# Designing a minibinder for a bacterial DUF3368 protein

The target is a bacterial DUF3368 domain-containing protein. Its site spans several helices and a loop, mixing hydrophobic side chains with charged ones, many of them lysines.

Target sequence: MIVSDNTSLIILFDLKRTDLLSNLFMKIYIPSTVYKEISVKKEIALPSFMAVVEVEESNDLTLLRKLLDDGESEAIVLAKEMKLGLIIDEKKGRKIAVNYGVEIIGLLGLIYLNIKKGHMTEDSAKLFLDEALAHGYRINKKLILQMFKSL

Starting binder sequence: SRFRDELVAMILGYDEMDGDEVLDLYERELAKTDGTTADQVEVAGRVIEAVPDFVSPAELEQLRRLVARYQ

Here is the predicted structure of the unmutated complex.
Amino acid sequence: MIVSDNTSLIILFDLKRTDLLSNLFMKIYIPSTVYKEISVKKEIALPSFMAVVEVEESNDLTLLRKLLDDGESEAIVLAKEMKLGLIIDEKKGRKIAVNYGVEIIGLLGLIYLNIKKGHMTEDSAKLFLDEALAHGYRINKKLILQMFKSL
Amino acid sequence: SRFRDELVAMILGYDEMDGDEVLDLYERELAKTDGTTADQVEVAGRVIEAVPDFVSPAELEQLRRLVARYQ
């Protein structure tokens, strides 16, 4: 089980690869603000392994909203409260989550684990990443090379 | 092994870390061993303490917790 922020979800829905999540996690918890963010263009029907969760107001949430947008703030608080990891890709949000004691994974970590578990070939991962880059998603090319080198 | 996979996936997620350099060092040190799960954990414990300038204190604490989970 894991909590997710918006960026990886948007990429995975756009490229029709939400299987890369269900291959690794039985359940994904999505703050309601994150669901709104991924549904801006059109409503998204969530697969059964994803659930929307309302995040209650708290002192931590108020403090994080001074540093991050509402979606990232809710995702970090929810992950902390549930004692779960967090899927997050934005540089500032990742740093704050780690400082908050929340374990993180990004898109490249998700792909790496799918390859290692036999759900994805190296060639299909290269095609997925090429597609994501062509759609304008920002992915650190140095870390892409490191991911393949670590296989 | 599950430990090495979790370590790599975790390090790939850190923005302020020189993750490629840390992983290169880890793999070089691991190659000097039989590569058992126990070796993977022991080598990781030594490597993360040897590279304090490549990790933030919060990243190091998370890596220490990962190592501790497998000891």

All structures here are modeled, and each binding outcome is a prediction from a computed interface score, not a measurement. Each mutant is built on the incumbent, the best design so far, and replaces it only by scoring higher. The binder has 71 residues, so every higher residue number belongs to the target.

## Helices 1 and 4

How does G13Y, at the end of binder helix 1, affect the design?

Prediction: The mutant scores below the starting design. The Gly13 backbone hydrogen-bonds to target Arg94, whereas the tyrosine version cannot be placed reliably. A bulky ring probably does not fit so close to the target.

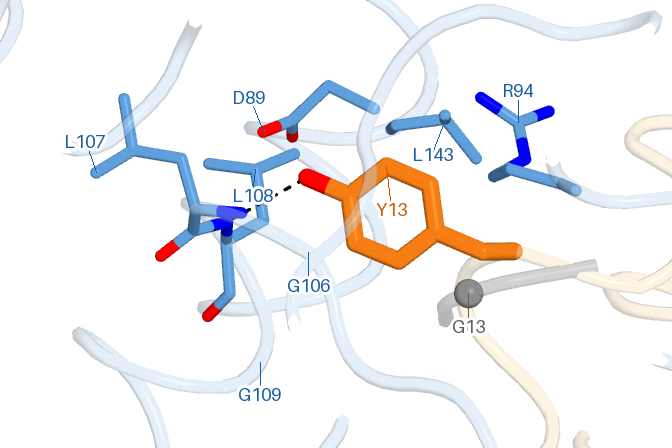
G13Y near target Arg94, Gly106 and Leu108, with the old side chain gray, the new one orange and target residues blue. Throughout, dashed lines are the polar contacts of just the one model drawn; a bond that most other predictions lack is treated as absent in the text.

What does E59Y do in helix 4?

Prediction: It gives a better predicted binder, which becomes the incumbent. Glu59 only grazes target Val98, while Tyr59 rests against it, plausibly offering a broader nonpolar surface. Binder Met10 and Tyr14 lose their respective contacts with target Glu103 and Val98.

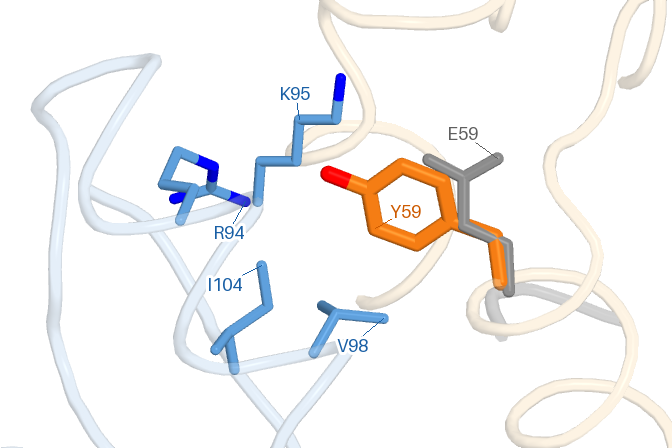
E59Y beside target Lys95 and Val98.

How does Y59D compare at the same position?

Prediction: It is inferior by the score, so Tyr59 stays. The short, charged aspartate keeps no lasting contact with the target. Losing the Val98 packing seems to outweigh a salt bridge gained between binder Glu16 and target Lys91.

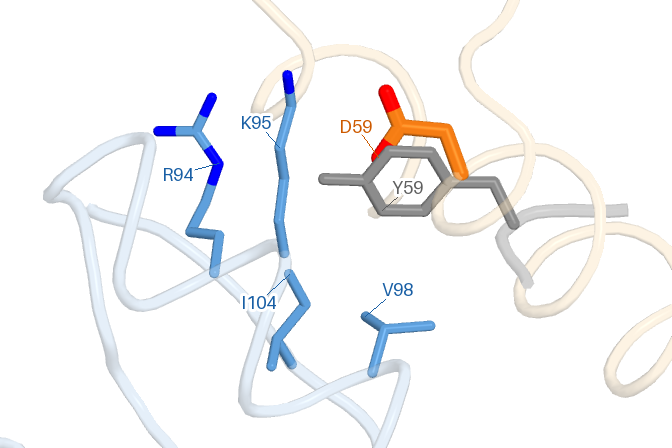
Y59D beside target Lys95 and Val98.

What follows from L12D in helix 1?

Prediction: The mutant scores far below the incumbent. Leu12 nestles among target Leu108, Tyr112 and Met147, and with aspartate no dependable binding arrangement emerges. Burying a charge in this hydrophobic patch is the likely cost.

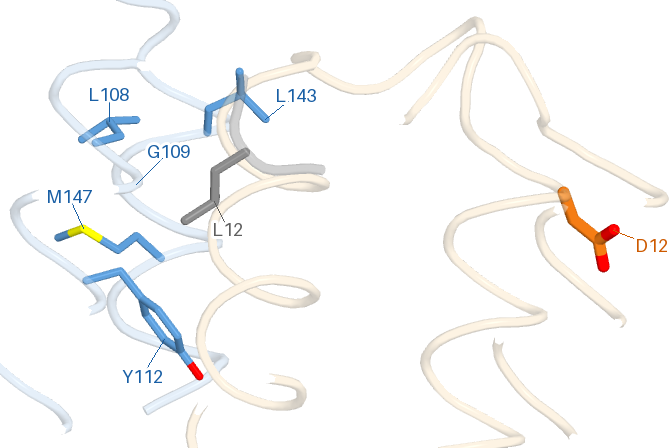
L12D among target Leu108, Tyr112 and Met147.

## Helix 2 and the interface edges

Where does L25Y, in helix 2, rank?

Prediction: It scores above the incumbent and is carried forward. Neither leucine nor tyrosine here consistently touches the target, so the contacts leave the gain unexplained.

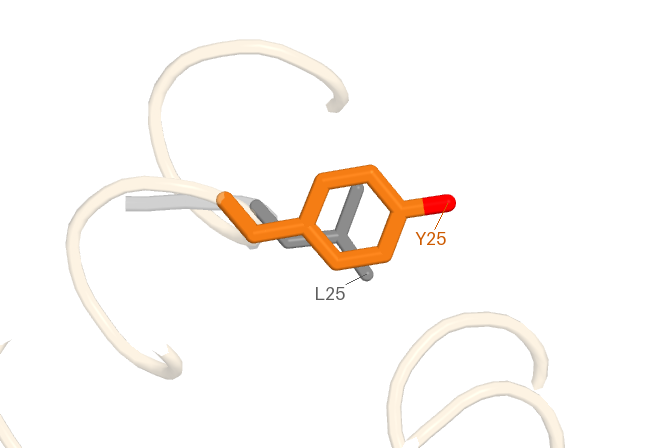
L25Y, with no target residue close enough to draw.

What about D24S next door?

Prediction: The score is about level, and Asp24 stays. Aspartate just brushes target Gln146, while serine hydrogen-bonds to it. A surface hydrogen bond may add little because water competes for both partners.

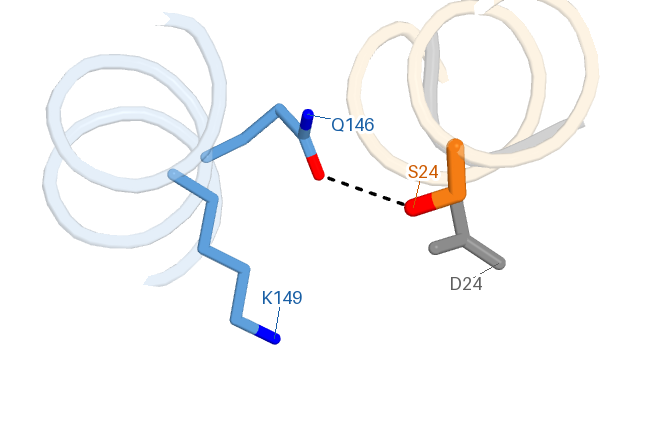
D24S near target Gln146 and Lys149.

How does G19F fare, earlier in helix 2?

Prediction: It roughly ties with the incumbent and is not kept. Gly19 skims target Leu143, but phenylalanine finds no regular partner. Contacts gained by binder Leu12 and Asp15 may offset those lost by Val8 and Asp20.

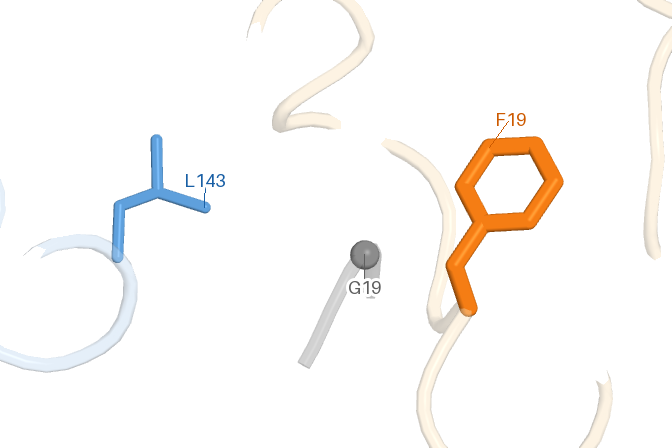
G19F near target Leu143.

What happens when R4F in helix 1 accompanies Y59Q in helix 4?

Prediction: The pair makes a poorer predicted binder. Arg4, though near the like-charged target Lys116, hydrogen-bonds to Tyr112 and the Ser150 backbone, which a phenylalanine side chain cannot do. Gln59 retains only a trace of the Val98 contact. Either substitution could be responsible.

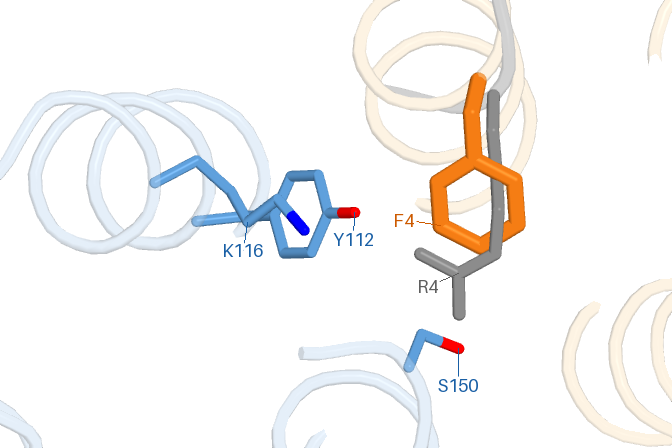
R4F near target Tyr112, Lys116 and Ser150.

How does helix 2 respond to L23Y?

Prediction: The mutant is far inferior by the score. Leu23 lies against target Gln146, and with tyrosine the modeled complex becomes uncertain. The larger ring may crowd this spot.

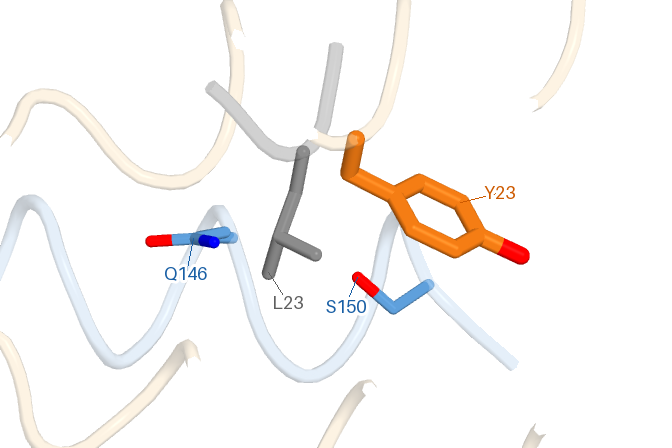
L23Y near target Gln146 and Ser150.

What results from G13A in helix 1 together with E27Q in helix 2?

Prediction: This mutant is superior by the score, and both substitutions are kept. Where Gly13 offers only its backbone bond to Arg94, Ala13 meets target Ile104 and Ile105, suggesting room for a methyl group though not a tyrosine ring. Gln27 lightly touches target Gln146, Lys149 and Ser150, while Glu27 has no stable partner. Neither substitution can be credited alone.

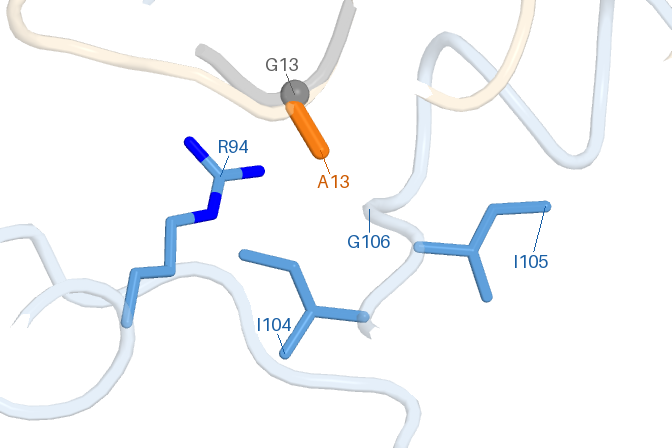
G13A beside target Arg94, Ile104 and Ile105.

What is the effect of E21P within helix 2?

Prediction: It yields a much poorer predicted binder. Glu21 makes no persistent target contact, yet the proline mutant has no trustworthy placement. Proline lacks a backbone amide hydrogen and probably disrupts the helix.

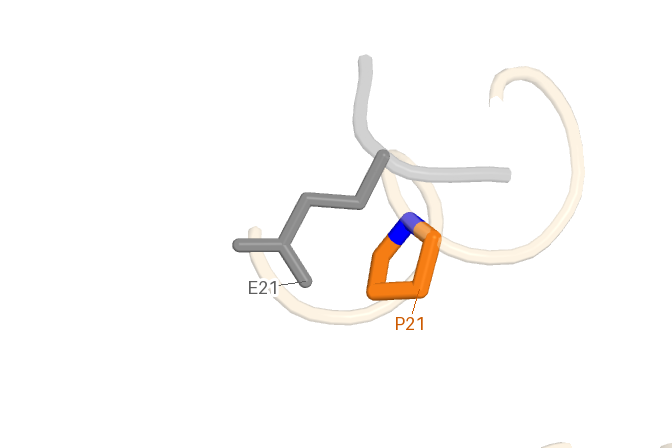
E21P, with no target residue within drawing range.

## The binder's loops and neighboring helices

How does D15F, in the loop after helix 1, compare?

Prediction: It scores far below the incumbent. Asp15 leans on target Lys91 and forms a salt bridge with Arg94, whereas the mutant's position on the target is unresolved. An uncharged ring presumably suits this basic patch poorly.

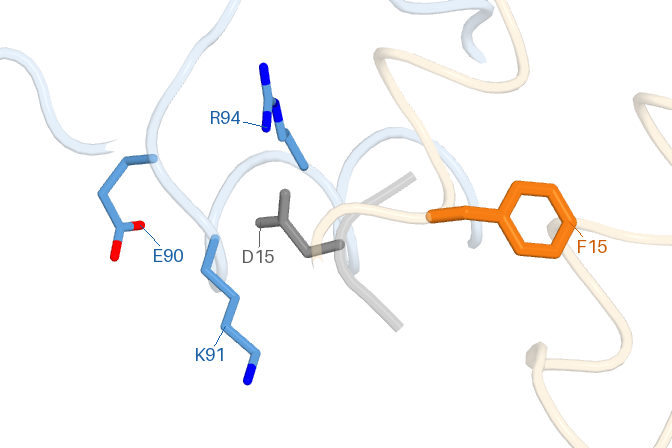
D15F near target Glu90, Lys91 and Arg94.

What does Y59D do on the present incumbent?

Prediction: Here it is far inferior by the score. Tyr59 now lies against both Lys95 and Val98 of the target, while aspartate scarcely reaches Val98. Binder Met10, Tyr14 and Glu16 also lose packing, which may deepen the penalty.

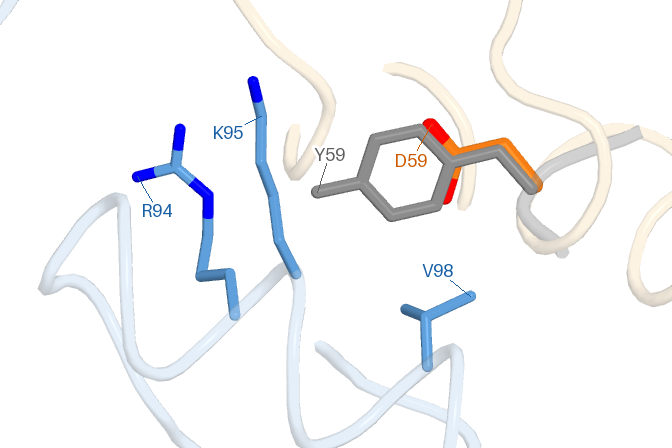
Y59D facing target Arg94, Lys95 and Val98.

How do S1D at the amino terminus and M10Y in helix 1 fare together?

Prediction: They score below the incumbent. Position 1 has no regular target contact either way. Tyr10 keeps methionine's packing against target Glu103 and adds a hydrogen bond to it. However, binder Ala13 loses Ile105 and Gln62 loses its bond to the Val102 backbone, possibly outweighing the gain. The two substitutions' effects cannot be separated.

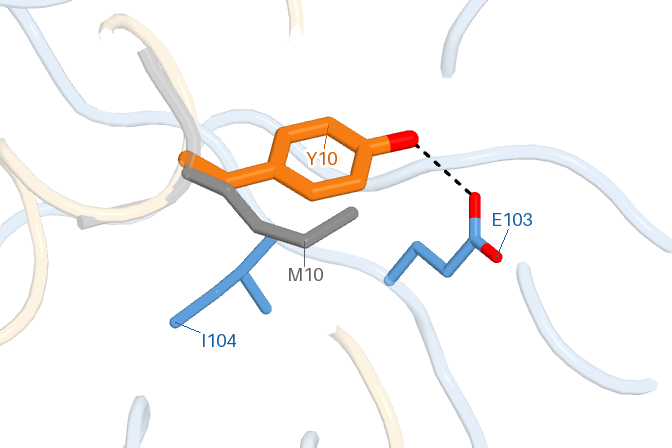
M10Y beside target Glu103 and Ile104.

What comes of L12R in helix 1?

Prediction: The result is a far poorer predicted binder. Leu12 now contacts target Leu108, Tyr112, Leu143 and Met147, and arginine leaves no convincing complex. Since both charges fare badly, this patch appears to need a nonpolar side chain.

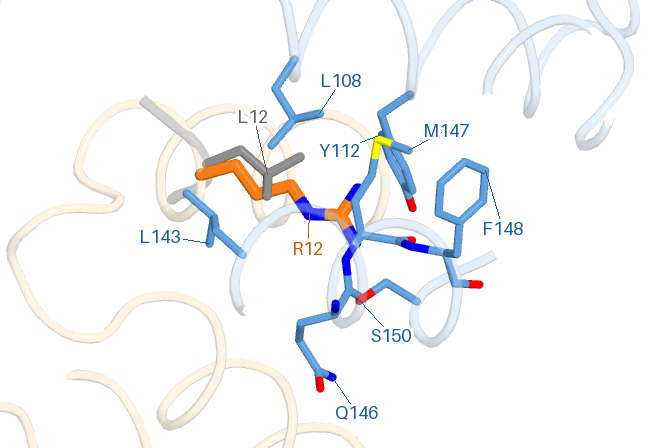
L12R among target Leu108, Tyr112, Leu143 and Met147.

Where does Y59F, in helix 4, rank?

Prediction: It scores far below the incumbent. Phenylalanine keeps target Val98 but loses Lys95, while binder Tyr14 shifts from Ile104 to Val98 and Gln62 leaves Val98. The tyrosine hydroxyl seems to matter, although the incumbent shows no hydrogen bond from it to the target.

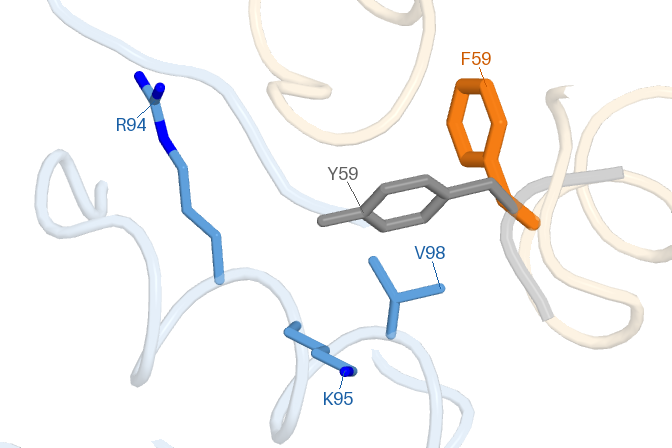
Y59F facing target Arg94, Lys95 and Val98.

What does F54R do in the loop before helix 4?

Prediction: It is superior by the score and joins the incumbent. Neither side chain holds a target contact, and binder Met10 and Glu16 lose packing against Glu103 and Lys95, respectively. The contacts do not account for the improvement.

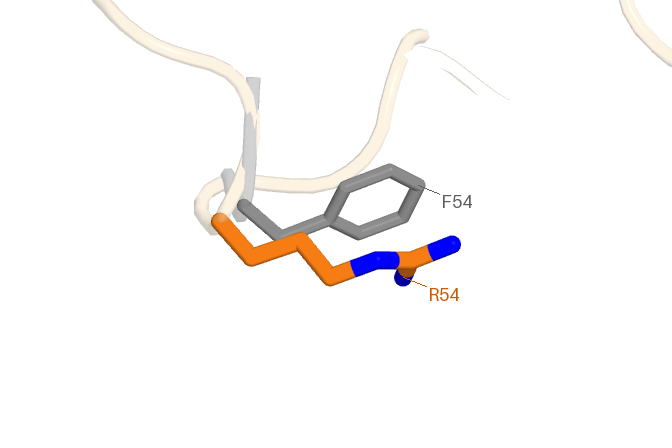
F54R, with no target residue near enough to show.

How does A9P in helix 1 perform alongside the loop substitution D15F?

Prediction: The combination is a much poorer predicted binder. Pro9 extends alanine's contact with target Leu113 to Ile105, Gly109 and Tyr112, but may distort the helix, and binder Asp5 loses its salt bridge to Lys116. Phe15 gives up both Lys91 and Arg94. Proline's own effect is not isolated.

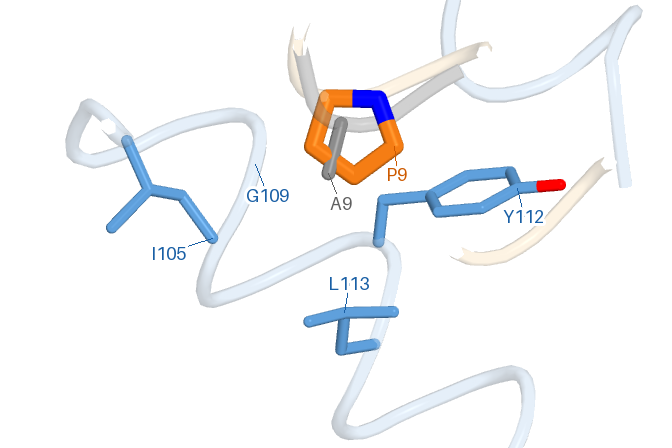
A9P near target Ile105, Gly109, Tyr112 and Leu113.

And what of D15F alone on this incumbent?

Prediction: It again scores far below. A glancing touch on target Leu143 replaces the Lys91 and Arg94 contacts, and binder Glu16 loses its salt bridge to Lys95. D15F therefore suffices for a large drop, probably through lost charge pairing.

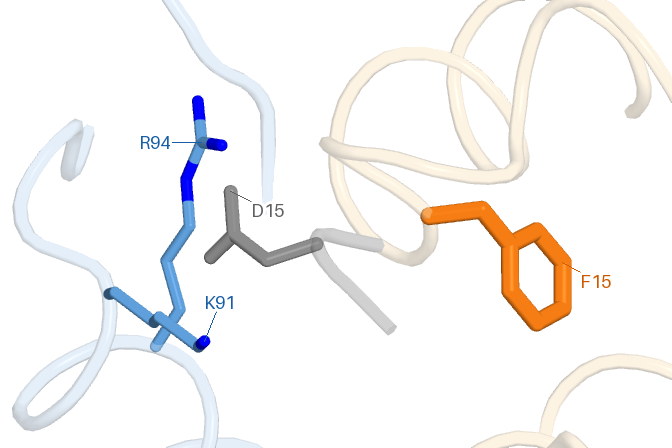
D15F beside target Lys91 and Arg94.

## The whole interface

The best design carries G13A, L25Y, E27Q, F54R and E59Y. It scores far above the start, and its interface is modeled with confidence.

Final sequence: SRFRDELVAMILAYDEMDGDEVLDYYQRELAKTDGTTADQVEVAGRVIEAVPDRVSPAYLEQLRRLVARYQ

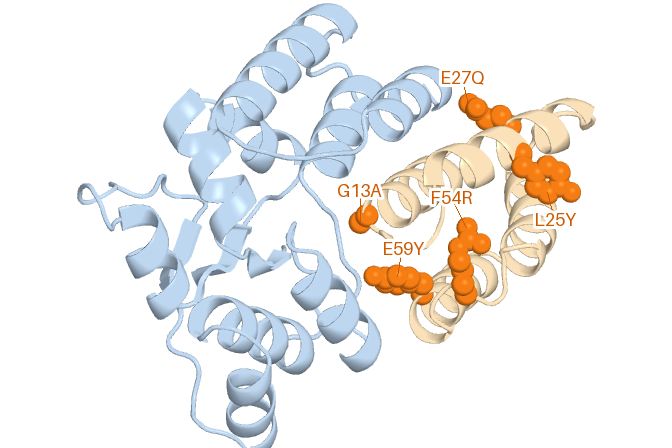
The final complex, with the target pale blue, the binder pale orange and side chains that differ from the start as orange spheres.

The predictions favor a hydrophobic center with charged partners around it. Binder Leu12 fills the patch formed by target Leu108, Tyr112, Leu143 and Met147. Position 13 suits a small residue, with alanine reaching Ile104 and Ile105. Acidic Asp15 pairs with target Arg94, and Leu23 rests on Gln146. At position 59, against target Lys95 and Val98, tyrosine is preferred over glutamate, aspartate and even phenylalanine.

Around these positions, binder Asp5, Glu16 and Asp24 pair with target lysines, Arg69 pairs with Glu103, and Arg4 and Gln27 supply hydrogen bonds. Tyr25 and Arg54 are favored without evident target contacts. The predictions argue against charge at position 12, large rings at 13, 15 and 23, and proline at 21 within helix 2.